Nanobody replacements at the surface of SdhE

The surface covered by this nanobody is a mostly helical patch of FAD assembly factor SdhE from Candidatus Pelagibacteraceae, where hydrophobic side chains lie among charged ones. The starting design meets it with CDR3, the third of its binding loops. All structures here are computed, and every effect on binding is a model's judgment of the interface, not a measurement.

Target sequence: MNNTDFIKKLIFRSSHRGTKEMDLVLGGYFKKNYNTLSDKELVEFEKLLDFSDKILTDYFVMNKTNANVNGFEIVKKIKNYLEGQ

Starting nanobody: QVQLQESGGGLVQAGGSLRLSCAASGRTFSLGNMGWFRKAPGKEREFVAAINLKSGNIYYADSVKGRFAFSRDNAKNTVYLQMNSLKPEDTAVYYCVALQRAVKPDLFEALAPYWGQGTQVTVSS

This is the structural model for those sequences.
Amino acid sequence: MNNTDFIKKLIFRSSHRGTKEMDLVLGGYFKKNYNTLSDKELVEFEKLLDFSDKILTDYFVMNKTNANVNGFEIVKKIKNYLEGQ
Amino acid sequence: QVQLQESGGGLVQAGGSLRLSCAASGRTFSLGNMGWFRKAPGKEREFVAAINLKSGNIYYADSVKGRFAFSRDNAKNTVYLQMNSLKPEDTAVYYCVALQRAVKPDLFEALAPYWGQGTQVTVSS
Repeated sequence: MNNTDFIKKLIFRSSHRGTKEMDLVLGGYFKKNYNTLSDKELVEFEKLLDFSDKILTDYFVMNKTNANVNGFEIVKKIKNYLEGQ
Repeated sequence: QVQLQESGGGLVQAGGSLRLSCAASGRTFSLGNMGWFRKAPGKEREFVAAINLKSGNIYYADSVKGRFAFSRDNAKNTVYLQMNSLKPEDTAVYYCVALQRAVKPDLFEALAPYWGQGTQVTVSS
């Protein structure tokens, strides 16, 4: 699969979540920033999308700790996006 | 787990002033944003003002900039909106809003889980 098809898959998965909040957080981030991400970061983002909306909402919106989520480098970039950096 | 109680609304003549208060209770020590939105009849809810509690930065809607002043009292877990030079167009229900993570203003409404019940501000001509 070429990189363009992989990106399209990630855009779709990040923008068709179970909640509008996660579409805005994950989809909003990825649509704006995907072309700045390394191959490693793209794979991390894919793995991040495998977490439930409950877990990701608790982490990104409710600011709750989660060691499994926090271990991804891309999480720092998503947090900066949310804060407007 | 965070509860917000607004006060200070009422009826005032155009050109007058009101001060809104919002007292936060519960897990207030972890709040990253607090702010104000307003809803007028026949209009969509709109952003008024917010503070990033981590950086201290305060943001205002263009329609209120220079007339409204946002402040806080950390000792009381309370934020204030001083509203001066009020216009009939400022008539609305004003809602206090809070979010655990500090976010940029255009995401604040969509992501914020904590909303007060609202306080009515009516500005007569």

Numbering is sequential along each chain and follows no antibody scheme. Target residues are marked as such, and all others belong to the nanobody. Each mutant is made from, and compared with, the running best, which begins as the starting design and changes only where stated.

Problem: What does L99F, near the beginning of CDR3, do?

Solution: Computed binding stays about level. L99 rests against target V61, whereas phenylalanine finds no lasting contact, which suggests that this packing contributes little.

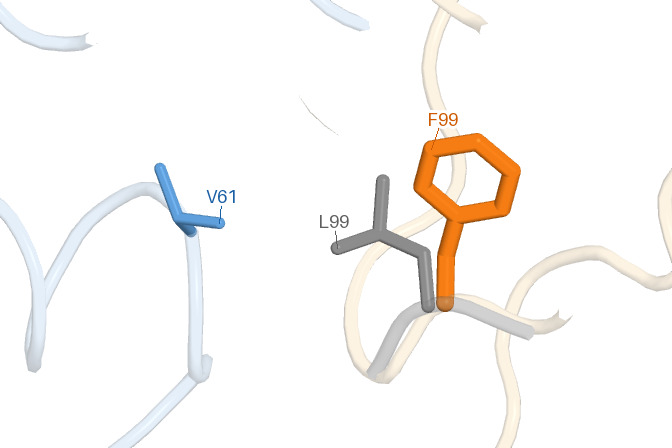
L99F beside target V61, with the old side chain gray, the new one orange and the target blue. These views use one predicted model apiece and draw its polar contacts as dashes; the description keeps to bonds found in a majority of the models.

Problem: How does R101N, also in CDR3, fare?

Solution: It is predicted to weaken binding greatly. R101 hydrogen-bonds to target N63 and the backbone of target Y59 and F60, and lies against target F60, N63, K79 and L82. Asparagine keeps the backbone bonds and adds one with target V61, but packs only against target N63. Arginine's long reach probably matters.

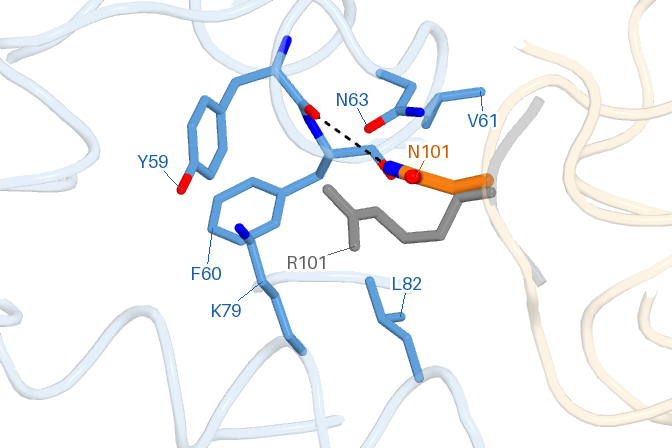
R101N with target Y59, F60, V61, N63, K79 and L82.

Problem: What follows from L107Q+A110I, further along CDR3?

Solution: Computed binding goes down steeply. Beforehand, L107 sits against target L82 and A110 grazes target E21 and L24. The mutant cannot be placed reliably on the target, so contacts cannot explain the loss, and neither replacement can be singled out.

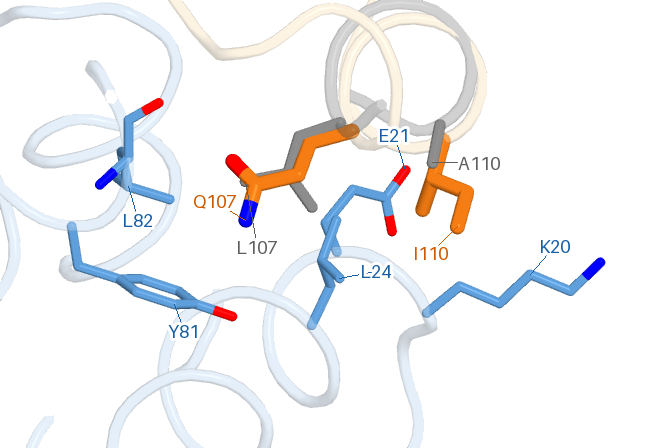
L107Q+A110I with target K20, E21, L24, Y81 and L82.

Problem: Does Q100P in CDR3 change anything?

Solution: It is predicted to strengthen binding, and this mutant becomes the running best. Both glutamine and proline lean on target M62, so the contacts offer no clear reason. Proline restricts the backbone and may hold the loop in a suitable shape.

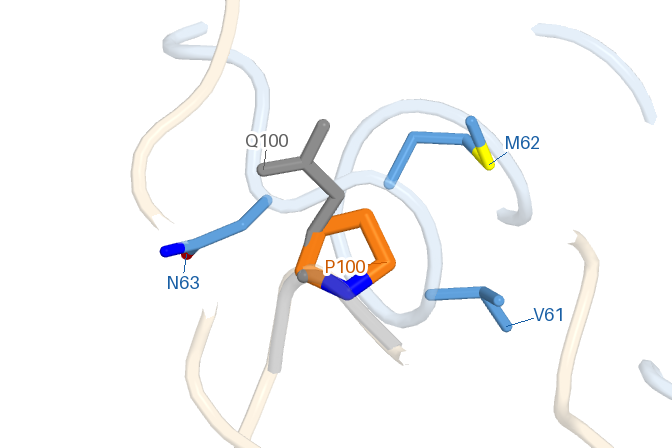
Q100P with target V61, M62 and N63.

Problem: What is the effect of A102H+L111I in CDR3?

Solution: The pair is predicted to be harmful. A102 only brushes target L82 and E83, while histidine settles against the glutamate. L111 touches target E21 and V25, but isoleucine loses the valine. That lost hydrophobic contact is a plausible cause, though neither replacement is tested alone.

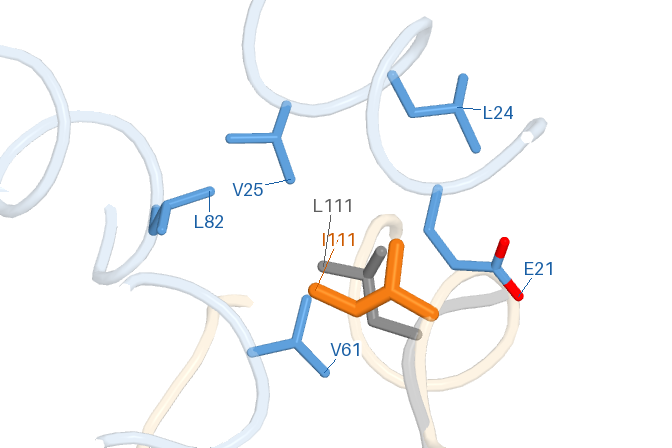
L111I with target E21, L24, V25, V61 and L82.

Problem: How does L107H compare with the running best?

Solution: Computed binding goes down. Histidine keeps leucine's contact with target L82 and also reaches target L24 and Y81. Touching more residues need not mean a better fit: these largely hydrophobic neighbours may prefer leucine to a polar ring.

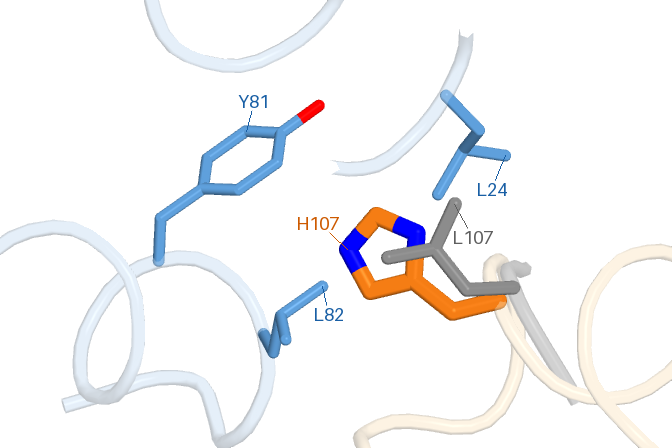
L107H with target L24, Y81 and L82.

Problem: What happens with the CDR3 pair V103L+L107H?

Solution: A large drop in binding is predicted. Position 103 stays against target L82, H107 meets target Y81 and L82, and R101 and K104 gain packing with target E83. The drop exceeds that of L107H alone, so V103L appears to add a cost.

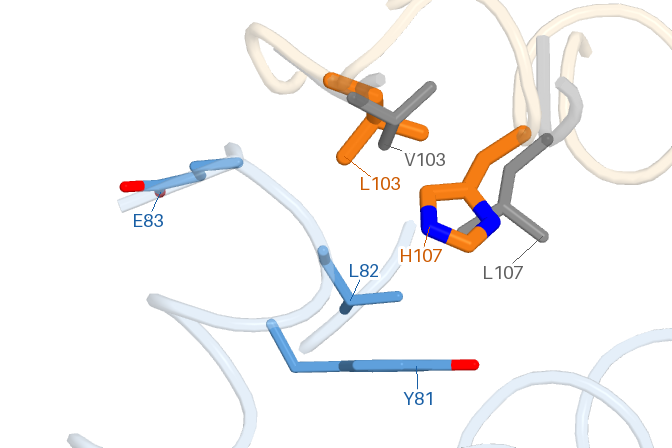
V103L+L107H with target Y81, L82 and E83.

Problem: What does V103L do by itself?

Solution: It is predicted to weaken binding. Valine and leucine both touch target L82, so no lost partner accounts for this. The compact valine may simply fit the space better.

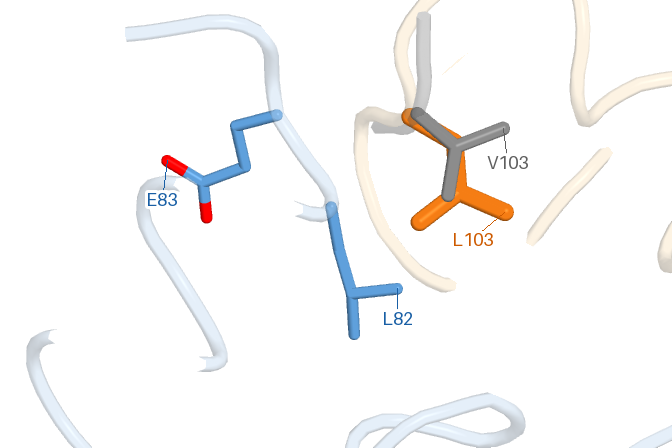
V103L with target L82 and E83.

Problem: How does N57R+L107H, spanning CDR2 and CDR3, turn out?

Solution: Computed binding falls. Neither residue at position 57 holds a contact with the target, and H107 again meets target L24, Y81 and L82. The result resembles L107H alone, which points to the histidine.

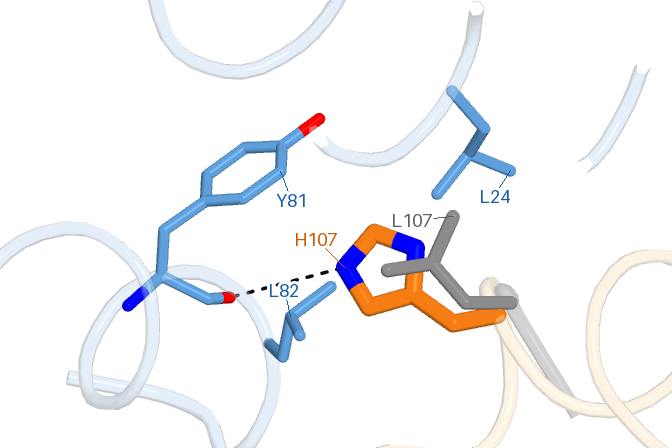
L107H in this mutant, with target L24, Y81 and L82.

Problem: What comes of A110V?

Solution: It is predicted to be harmless, with no real gain. Alanine skims target K20, E21 and L24, whereas valine packs against target K20 and L24, and L107 now reaches that leucine too. There seems to be room here for a slightly larger side chain, but little reward for filling it.

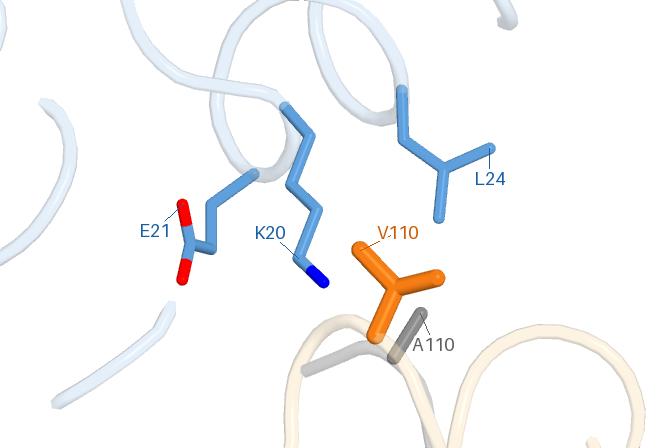
A110V with target K20, E21 and L24.

Problem: Where does V103L+Y114R, both in CDR3, leave the design?

Solution: Computed binding goes down sharply. L103 still touches target L82, but arginine gives up the contact of Y114 with target M62. The loss is greater than for V103L alone, suggesting that an aromatic ring against this methionine is valuable.

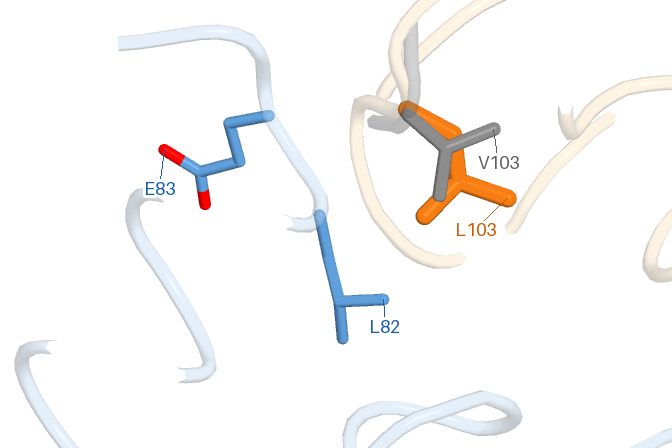
V103L in this mutant, with target L82 and E83.

Problem: What does P100H+L111K do?

Solution: It is predicted to be very harmful. The running best has P100 against target M62 and L111 against target E21 and V25, while the mutant has no trustworthy modelled position. Losing proline's rigidity or putting a charge beside the target's valine could each hurt, but the two cannot be separated.

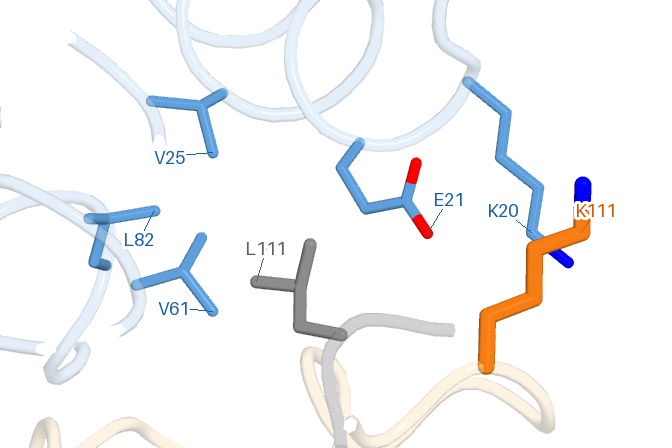
L111K, with the mutant overlaid on the earlier design's pose, beside target K20, E21, V25, V61 and L82.

Problem: How does N57R fare alone?

Solution: Computed binding is essentially unchanged. Neither asparagine nor arginine engages the target steadily from this CDR2 position, which supports blaming the histidine in N57R+L107H.

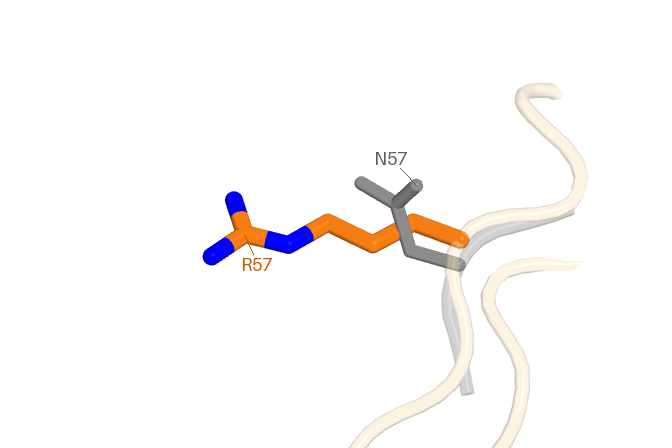
N57R, with no target residue near enough to draw.

Problem: What is the result of V103I+Y114V?

Solution: Together they are predicted to weaken binding. Where V103 packs against target L82, isoleucine only grazes target L82 and E83. V114 loses the tyrosine's contact with target M62, and L107 comes away from target L82. Looser packing at both hydrophobic spots is the likely cause, with each replacement's share unknown.

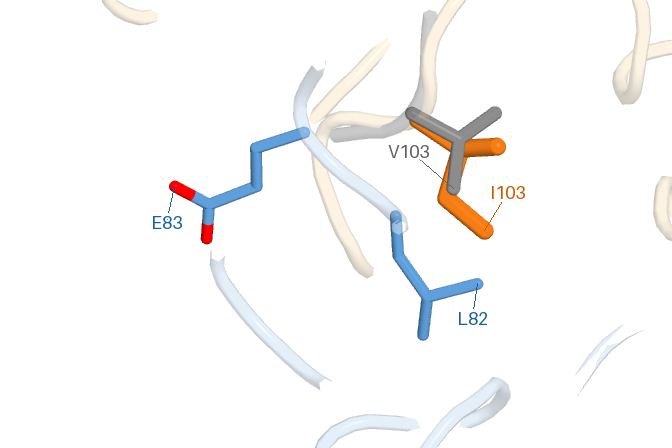
V103I with target L82 and E83.

Problem: How does R101Q+A102L compare?

Solution: Computed binding goes down. In the running best, R101 also forms a salt bridge with target E83. Glutamine touches target F60 and V61 and bonds backbone to backbone with the latter, but loses the bridge and arginine's hydrogen bonds. L102 packs against target E83, which alanine only brushes. The loss fits the behaviour of R101N, although A102L may also play a part.

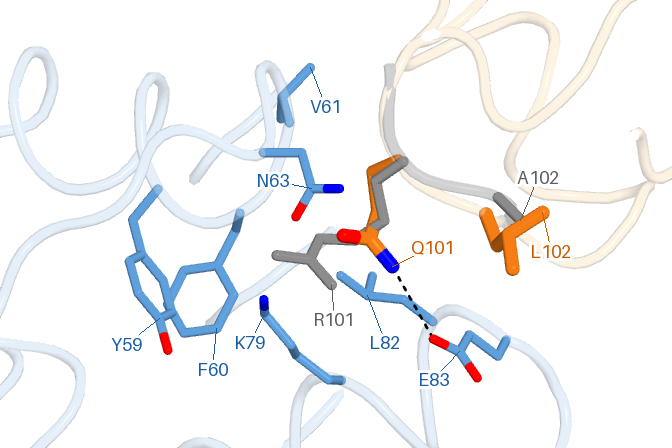
R101Q+A102L with target Y59, F60, V61, N63, K79, L82 and E83.

Problem: What happens with N33M+K104R, in CDR1 and CDR3?

Solution: Computed binding goes up, and both replacements pass into the running best. Position 33 has no stable target contact before or after. Like lysine, R104 touches target G84 and shares a backbone hydrogen bond with target L82. It adds packing against target Y81 and a hydrogen bond to that residue's backbone, and sheds lysine's close approach to the positive target K32. R101 also gains packing with target L82. These changes make K104R the likelier contributor, but no mutant isolates it.

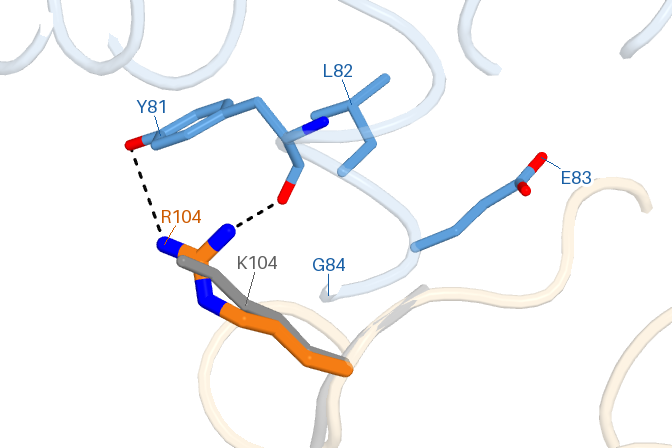
K104R with target Y81, L82, E83 and G84.

Problem: What does R101G do?

Solution: It is predicted to weaken binding severely. Glycine retains only the backbone hydrogen bond with target V61. The other hydrogen bonds, the packing and the salt bridge with target E83 all disappear, which again suggests that the arginine side chain anchors the loop.

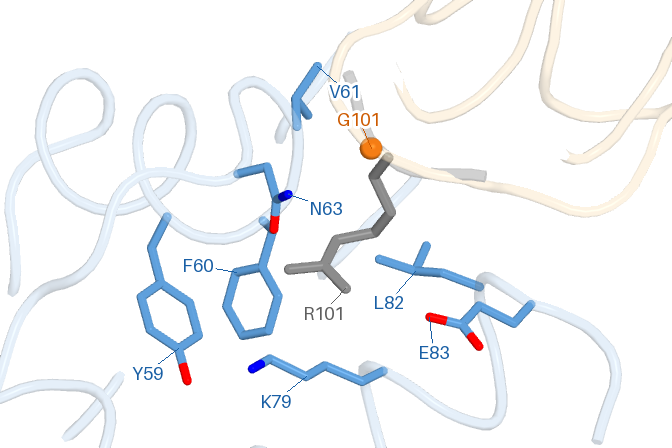
R101G with target Y59, F60, V61, N63, K79, L82 and E83.

The best design overall is N33M+Q100P+K104R. Its predicted binding is far better than that of the starting design, and its interface is modelled with confidence.

Final nanobody: QVQLQESGGGLVQAGGSLRLSCAASGRTFSLGMMGWFRKAPGKEREFVAAINLKSGNIYYADSVKGRFAFSRDNAKNTVYLQMNSLKPEDTAVYYCVALPRAVRPDLFEALAPYWGQGTQVTVSS

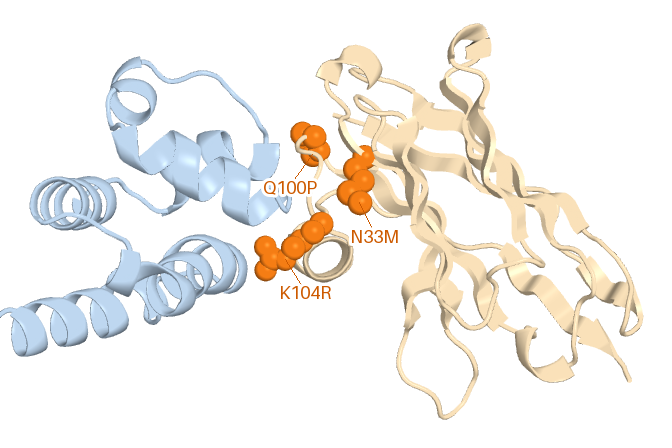
The whole final complex, with the target pale blue, the nanobody pale orange and the side chains that differ from the start as orange spheres.

Against this target, the predictions favor a CDR3 that combines two arginines with closely fitted hydrophobic packing. R101 spans from the backbone of target Y59 and F60 to target E83, and is preferred despite the like charge of target K79 nearby. R104 reaches the backbone of target Y81, though its apparent benefit is seen only alongside M33. Around target L82, the favored residues are a compact valine at 103 and leucine at 107, with L111 covering target E21 and V25. Around target M62 they are proline at 100 and tyrosine at 114, joined by P113, which is never varied.

The predictions argue against shortening R101, enlarging V103, making position 107 polar or removing the ring of Y114, and, on the evidence of paired replacements only, against changing L111. The replacements N57R, L99F and A110V make little computed difference. Extra contacts alone are a poor guide here, since the favored side chains appear to be those that match the shape and polarity of their neighbours on the target.